Researcher: A tryptophan on a helix marks this largely hydrophobic site on DndE, a DNA sulfur modification protein from Pseudomonadota. The binder is an antibody Fv.

Target: MNTTLQTIDSIKLSEKQKQQLVRLKSKTGIENWNVLCRWALCMSLAEDSIPPVEEIPSDSNVEMSWKVFAGEYADVYLAVLREAYQKQSAHLEGVHFGDFLKLHLNRGISFSLSFPSYKCKGL

Starting design: VH: QITLKESGPTLVKPTQTLTLTCTFSGFSLKLILVVVSWIRQPPGKALEWLASILPENIEIYNPSLKSRLTVTKDTSKNQVVLTMTNMDPVDTATYYCARWHSGAFDYWGQGTLVTVSS VL: DIQMTQSPSSLSTSVGDRVTITCRASQDIDSELAWYQQKPGKAPKLLIYDASTLQSGVASRFSGSGSGTDFTFTISSLQPEDVATYFCQQNWDFPLTFGQGTKLEIK

Predicted structure:
């Protein structure tokens, strides 16, 4: 078990992720970046498969502290992430805990964009 | 591995409020992560989607029933609860909870028949 | 709301025959369609999602095709255990909606 970085300080989005989330805001009517990101994260963590390892830039102007990202249930999200990391880390050589979050967030945003349309009705 | 089970009354009188509980077992997934839906089927008729509860407690309701429905999630008990007010004999149906995943309902509870009758 | 219309409403055929059921959506739903099997007194069982992708553990005699508004479900060789009602479901837009079903029987 890799325990070197089992905390998260902040999350900074890529420009691609920012643009995807702007589309998701329009599609769903959800306005808050952190709510969209947490929803996306949950969609990926619910998937049995491991997200593909890739480099994800931090090149947008959207950055959140962990506390802002995780909101009221921060301890629960951290526990879920740690459990998933423990189960998956054997297949993710050299991926630190913060990068693990980024992989799941990235896949999760893609999953959320395929969710049924609701933009005319709101959520 | 994952199983869902509906529980609640099987007989309800007109105007009463129905409360149904969906309990997850086989715990490889946290309830906070999953999309759970309630779907009903009147005897001999098509399935009707009622409501879904998403991660972040985002609630989506069938517009035709929205004023009568409330869906909540209790992650500490691994339960999702549906409340439906002002029950009427036309609401007699088998009520299912189901997990939505990748565009379909891949796990279903066994269903519970709710009869609305004087 | 997206209406899902199935055809035929019922079908009676022989073991070994090819079975074809169609589902038409009232608007373009791309490939956002699932097929379910339901036996009397039981919950639906997912067979196919994304119009053509077979669910894990489902027999290979079941298949699906189509996109847009017209979809087809096929059983390549009917088996006795396939007697059931079959439903399509669109996943394109809320409210999620189901077809009224096709009852399949054996002669």
């Amino acid at each position: 078990m890799n325990t070197t970085l089992q905390t998260i300080d902040s999350i900074k989005l890529s420009e691609k992720q920012k643009q995807q989330l702007v589309r998701l805001k329009s599609k769903t009517g959800i306005e808050n970046w952190n709510v969209l990101c947490r929803w996306a994260l949950c969609m990926s963590l619910a998937e049995d498969s491991i997200p593909p390892v890739e480099e994800i830039p931090s090149d947008s102007n959207v950055e959140m502290s962990w506390k802002v990202f995780a909101g009221e249930y921060a301890d629960v999200y951290l526990a879920v992430l740690r459990e998933a990391y423990q189960k998956q880390s054997a297949h993710l050589e050299g991926v630190h805990f913060g990068d693990f979050l980024k992989l799941h967030l990235n896949r999760g945003i893609s999953f959320s964009l395929s969710f049924p349309s609701y933009k005319c009705k709101g959520l | 591995q994952i199983t869902l089970k509906e529980s609640g009354p099987t007989l309800v009188k007109p105007t009463q409020t129905l409360t149904l509980t969906c309990t997850f077992s086989g715990f490889s997934l946290k309830l906070i992560l999953v999309v759970v839906s309630w779907i009903r089927q009147p005897p001999g008729k098509a399935l009707e989607w009622l409501a879904s509860i998403l991660p972040e407690n985002i609630e989506i309701y069938n517009p035709s029933l929205k004023s009568r429905l409330t869906v909540t999630k209790d992650t500490s008990k691994n339960q999702v609860v549906l409340t439906m007010t002002n029950m009427d004999p036309v609401d007699t149906a088998t009520y299912y909870c189901a997990r939505w995943h990748s565009g379909a309902f891949d796990y279903w509870g066994q269903g519970t028949l709710v009869t609305v009758s004087s | 709301d997206i209406q899902m219309t199935q055809s035929p409403s019922s079908l009676s055929t022989s073991v070994g025959d090819r079975v074809t059921i169609t589902c038409r959506a009232s608007q373009d739903i791309d490939s956002e369609l699932a097929w379910y099997q339901q036996k009397p007194g039981k919950a639906p069982k997912l067979l196919i999602y994304d119009a053509s992708t077979l669910q894990s553990g489902v027999a290979s005699r079941f298949s699906g095709s189509g996109s847009g508004t017209d979809f087809t479900f096929t059983i390549s060789s009917l088996q006795p255990e396939d007697v059931a009602t079959y439903f399509c479901q669109q996943n394109w837009d809320f409210p999620l909606t189901f077809g009224q079903g096709t009852k399949l029987e054996i002669k």

Modeller: All structures here are computed, and every verdict on binding comes from a prediction, not a measurement. Numbering is sequential along each chain. H: and L: mark the binder's heavy and light chains; target residues, like that tryptophan, W39, have no prefix.

Researcher: What about H:I32V with L:P95A? The isoleucine rests against V76 and Y77, while the proline has no lasting contact.

Modeller: This variant ranks lower than the start and has no reliable pose. A shorter side chain or a loosened light-chain loop could be responsible.

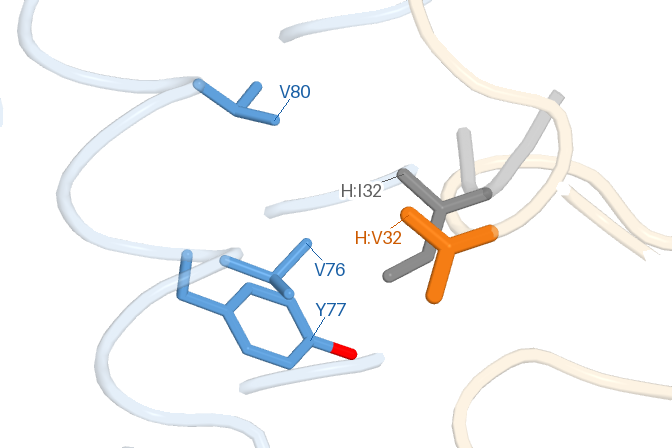
H:I32V beside V76, Y77 and V80, with the old side chain gray, the new one orange and target residues blue. The close-ups each come from a single predicted structure, whose polar contacts are dashed; the text goes by what most predictions agree on, which may be fewer bonds.

Researcher: And H:I32L with H:L33R? Besides that same isoleucine, this replaces a leucine nestled among C42, L45, A46 and V80.

Modeller: The pair is expected to hurt, and the binder's placement becomes uncertain. Arginine's charge probably suits that nonpolar patch poorly, though its effect isn't isolated.

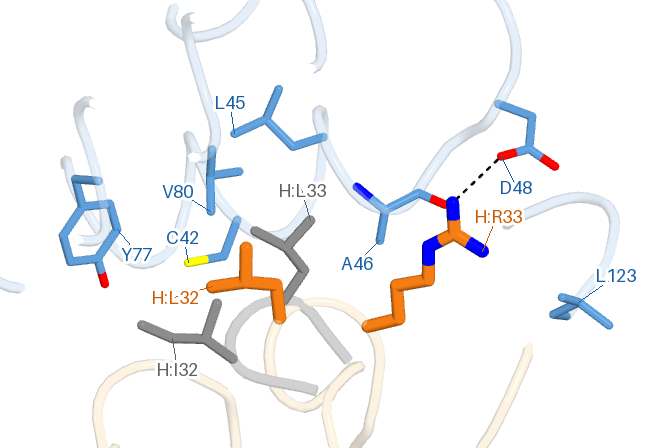
H:L33R and H:I32L near C42, L45, A46, Y77 and V80.

Researcher: H:H101 touches A46 and hydrogen-bonds to E47, and L:L96 meets P116. How do H:H101Y and L:L96M fare?

Modeller: By the model, the variant is less likely to bind. Without a trustworthy pose, contacts cannot explain why.

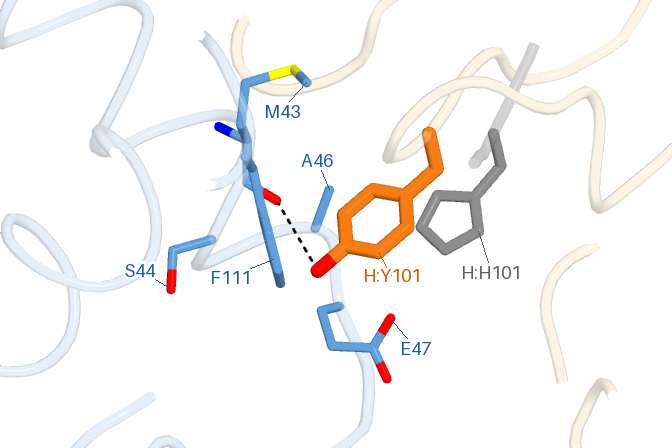
H:H101Y near M43, A46, E47 and F111.

Researcher: What if H:H101V replaces that histidine, alongside H:E56W? The glutamate forms a salt bridge with R38 and a hydrogen bond with Y77.

Modeller: Together they are predicted to impair binding. No dependable structure emerges, but losing polar partners for R38 and E47 is a plausible cause.

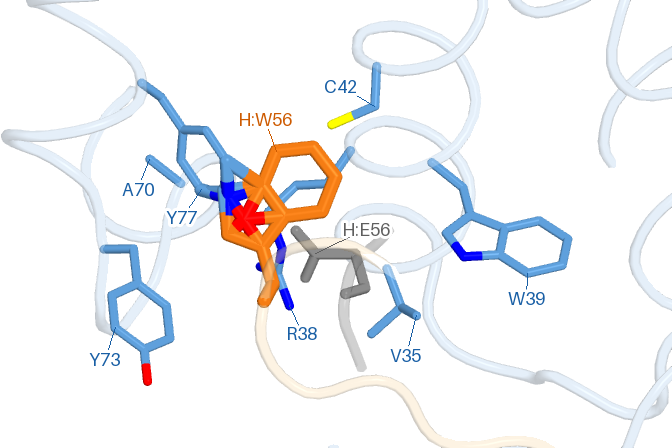
H:E56W among V35, R38, W39 and Y77.

Researcher: And L:D93G alone? The aspartate only grazes P116, S117 and Y118.

Modeller: The modelled interaction gets weaker, with no settled pose. Glycine's flexibility may unsettle neighbouring L:W92, whose backbone hydrogen-bonds to that of S117.

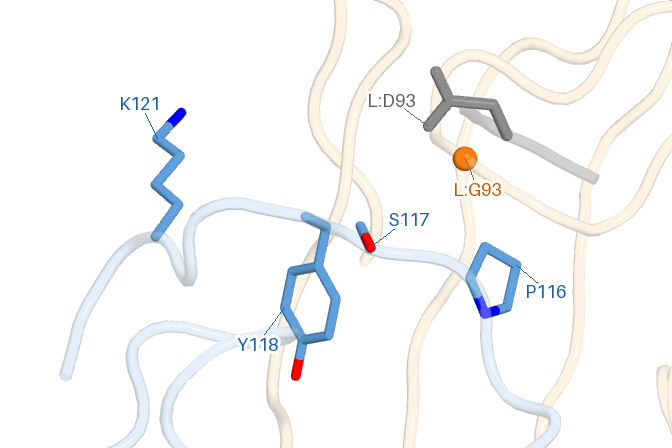
L:D93G beside P116, S117 and Y118.

Researcher: H:S102, in the third heavy-chain loop, scarcely reaches E47. What does H:S102R do?

Modeller: It ranks far higher and becomes the current lead. Arginine forms a salt bridge with E47 and lies against F111. Elsewhere, H:I32 gains Y73 and L:N91 hydrogen-bonds to the S114 backbone. The longer side chain probably covers surface that serine cannot reach.

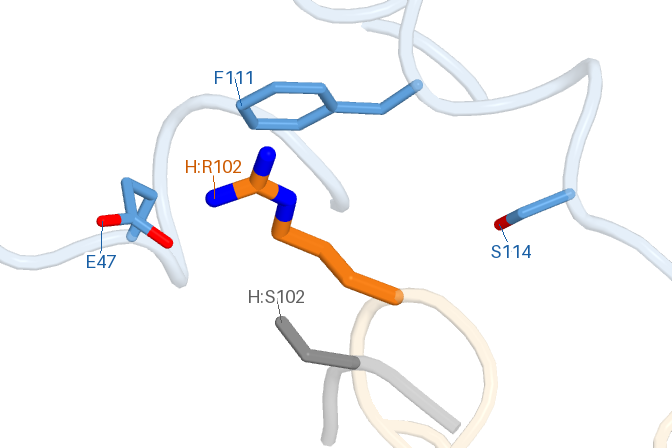
H:S102R with E47, F111 and S114.

Researcher: In that lead, H:L54 contacts W39 and F115, and L:D93 forms a salt bridge with K119. What about H:L54E with L:D93E?

Modeller: Predicted binding is about the same, so neither is kept. H:E54 still meets both rings, perhaps through its methylene groups. L:E93 touches S117 and K119 without the bridge, while H:E56 gains V35 and H:I58 gains I30. Gains and losses may cancel.

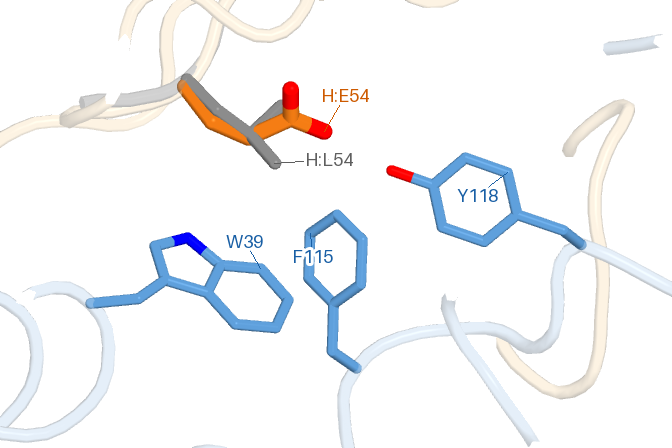
H:L54E next to W39, F115 and Y118.

Researcher: And H:L29K with H:V34F, in the first heavy-chain loop? The leucine brushes V80 and E83, the valine A46.

Modeller: These are expected to help, and both join the current lead. H:F34 and H:L33 settle against A46, the lysine finds no stable partner, and H:I32 loses Y73. A larger residue at H:34 may seat the loop better, but neither substitution can take sole credit.

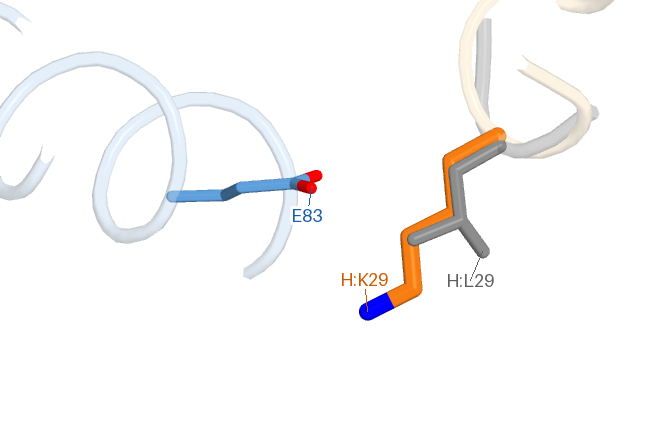
H:L29K shown with E83.

Researcher: How about H:E56Q with L:F94M? The glutamate engages R38 and Y77; the phenylalanine covers F115, P116 and Y118 and shares a backbone hydrogen bond with S117.

Modeller: The ranking hardly moves, and the lead stands. Glutamine hydrogen-bonds to R38 and the V35 backbone, and methionine keeps the phenylalanine's contacts, although L:E32 loses S114 and L:N91 loses P116. Both replacements seem to preserve enough of the original chemistry.

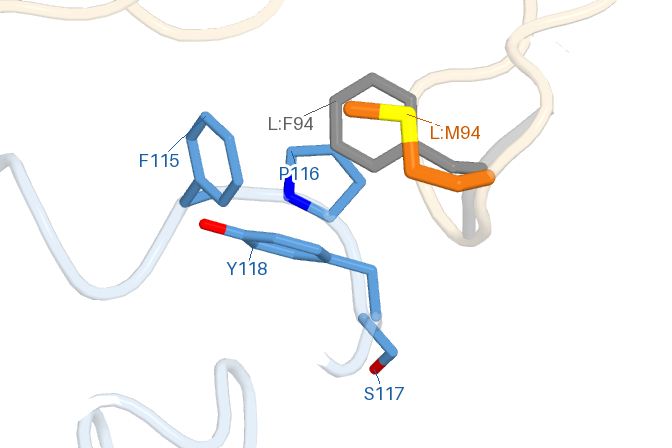
L:F94M along F115, P116, S117 and Y118.

Researcher: What of H:K29G with H:F34M, replacing the unpartnered lysine and the ring on A46?

Modeller: The modelled interaction holds level, so the lead is unchanged. Neither new residue holds a contact, while H:W100 gains M43 and S114. Apparently neither the lysine nor the ring is essential.

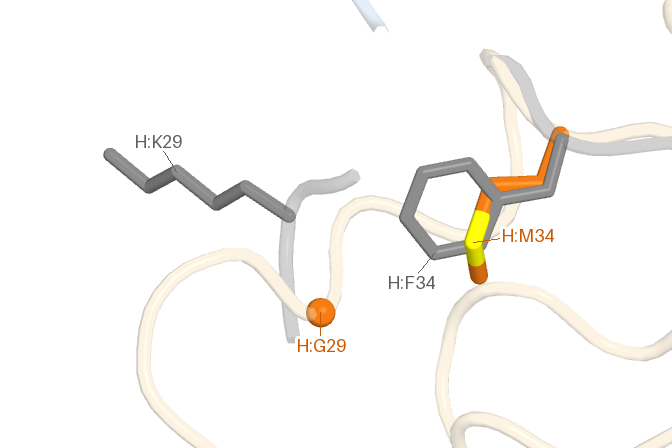
H:K29G and H:F34M, with the old binder laid onto the new pose and no target residue close enough to draw.

Researcher: H:R99 hydrogen-bonds to the A46 backbone, and L:E32 leans on S114. What follows from H:R99I with L:E32F?

Modeller: That variant ranks lower. Phenylalanine still meets S114, but isoleucine makes no lasting contact, and H:H101 loses its packing against A46 and E47. The arginine may help position its loop, though either substitution could contribute.

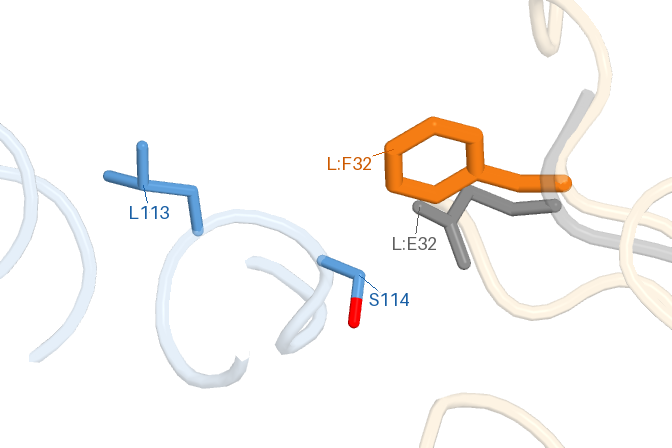
L:E32F beside L113 and S114.

Researcher: And H:I32L with H:H101D? The isoleucine now touches V76, and the histidine A46 and E47.

Modeller: They are predicted to impair binding severely. Leucine only skims V76 and V80, aspartate sits close to negatively charged E47, and H:R99 loses its bond to A46. Charge repulsion is a likely cause, possibly compounded by looser packing.

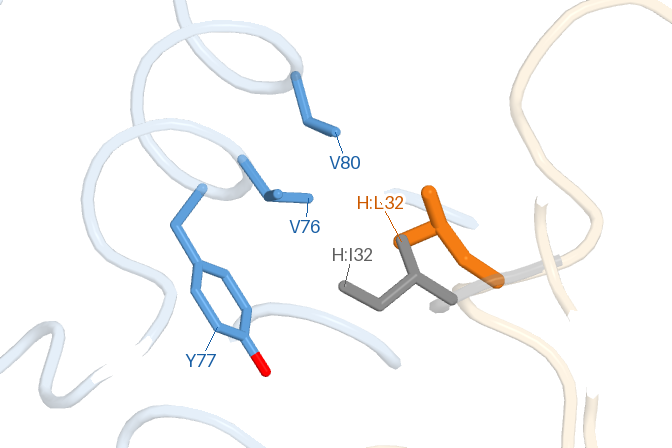
H:I32L near V76, Y77 and V80.

Researcher: What does H:R102G do? The arginine pairs with E47 and covers F111.

Modeller: The modelled interaction weakens. Glycine keeps neither contact, H:R99 loses its bond to A46, and L:E32 leaves S114. A side chain here seems to support the surrounding interface too.

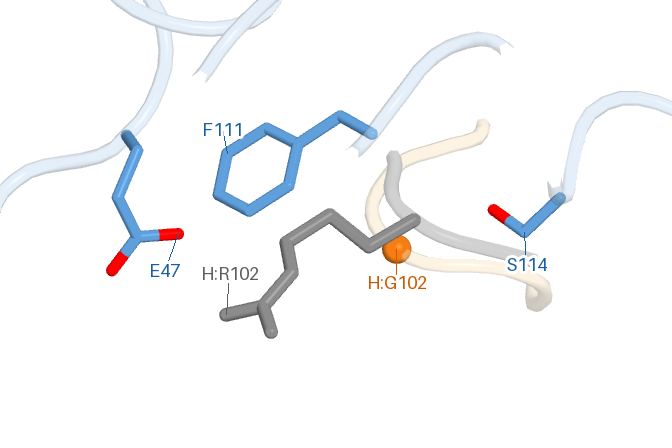
H:R102G with E47, F111 and S114.

Researcher: And H:R102I, replacing the same arginine between E47 and F111?

Modeller: It ranks about level, and arginine stays. Isoleucine retains F111 without the salt bridge, though L:E32 again loses S114. Set beside serine and glycine, this suggests that covering F111 matters more than charge.

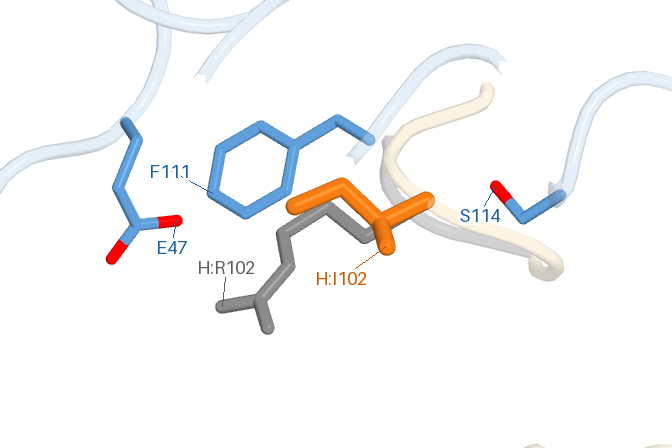
H:R102I facing E47, F111 and S114.

Researcher: What about H:R99S with H:H101Y? The old residues hydrogen-bond to the A46 backbone and E47, respectively.

Modeller: The combination is expected to hurt. Tyrosine lies against M43, E47 and F111, hydrogen-bonding to E47 and the M43 backbone, while serine has no steady partner and H:I32 regains Y73. Losing the arginine may outweigh those gains, but tyrosine appears in two lower-ranked variants and could share the blame.

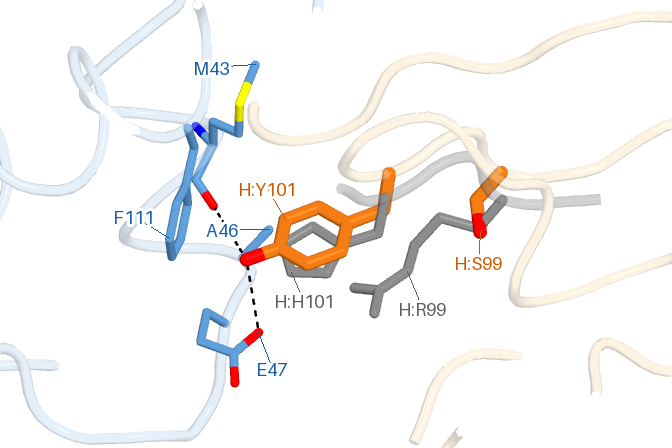
H:H101Y and H:R99S near M43, A46, E47 and F111.

Researcher: H:K30 has no stable contact in the current lead, and H:W100 rests on F115 and P116. How do H:K30P and H:W100Y fare?

Modeller: This variant is more likely to bind, by the model, and becomes the current lead. Proline meets V80, and tyrosine keeps F115 and P116. H:K29 now touches A46 and forms a salt bridge with D48, while H:I32 trades V76 for Y73, H:L33 loses V80 and H:I60 loses F115. Proline may reshape its loop, but the two substitutions cannot be separated.

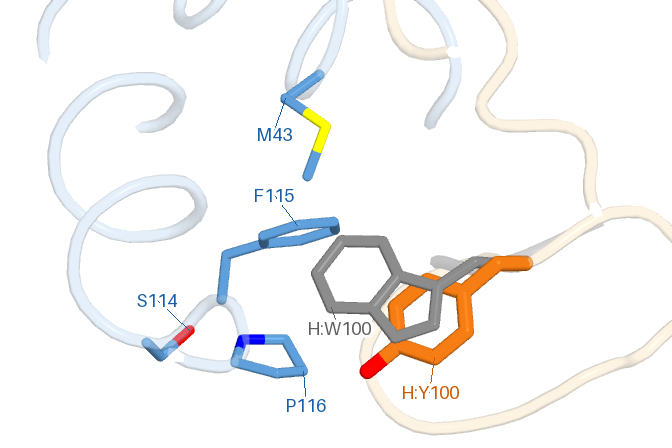
H:W100Y among M43, S114, F115 and P116.

Researcher: And H:L54M? That leucine now contacts W39, F115 and Y118.

Modeller: It ranks lower. Methionine keeps W39 and F115, but both it and H:I58 lose Y118. Leucine's shape may fit this lead better, although the earlier neutral variant containing H:L54E argues against a strict requirement.

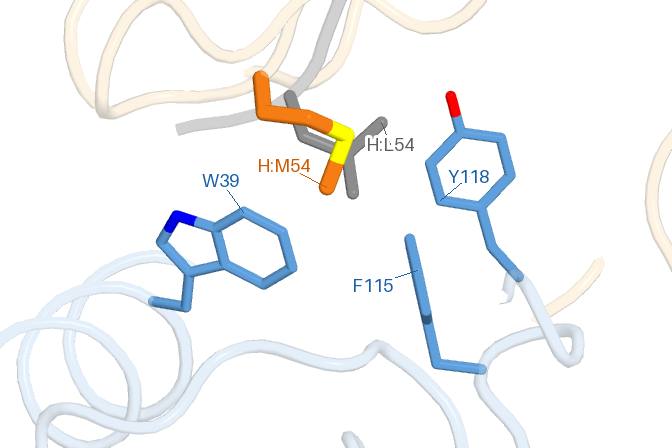
H:L54M beside W39, F115 and Y118.

Researcher: Which design ranks highest overall?

Modeller: The one carrying H:L29K, H:K30P, H:V34F, H:W100Y and H:S102R. It ranks far above the start, with a confidently predicted interface.

Its sequence: VH: QITLKESGPTLVKPTQTLTLTCTFSGFSKPLILFVVSWIRQPPGKALEWLASILPENIEIYNPSLKSRLTVTKDTSKNQVVLTMTNMDPVDTATYYCARYHRGAFDYWGQGTLVTVSS VL: DIQMTQSPSSLSTSVGDRVTITCRASQDIDSELAWYQQKPGKAPKLLIYDASTLQSGVASRFSGSGSGTDFTFTISSLQPEDVATYFCQQNWDFPLTFGQGTKLEIK

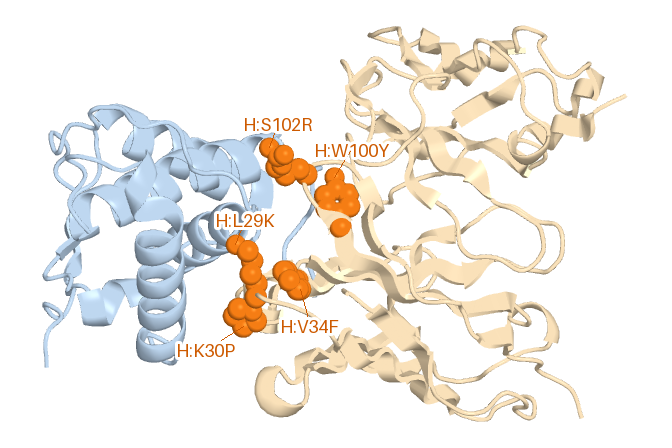
The whole final complex, with the target pale blue, the binder pale orange and side chains that differ from the start as orange spheres.

Researcher: So what does this target want from a binder?

Modeller: The predictions favor broad hydrophobic coverage with a few polar partners. The clearest preference is for a side chain at H:102 large enough to reach F111, whether arginine or isoleucine. Nonpolar H:P30, H:I32, H:L33 and H:F34 cover the helices around A46, Y77 and V80, while H:L54, H:P55 and H:I58 surround W39. Bulky residues at H:100 and L:94 cover F115 and P116, and the light-chain backbone pairs with S117.

Among polar contacts, the predictions favor a hydrogen-bonding partner for R38 at H:56, histidine at H:101 beside E47, and keeping H:R99, though that evidence comes from paired substitutions. They disfavor glycine at H:102 or L:93 and methionine at H:54, and, less certainly, arginine at H:33 or a negative charge facing E47.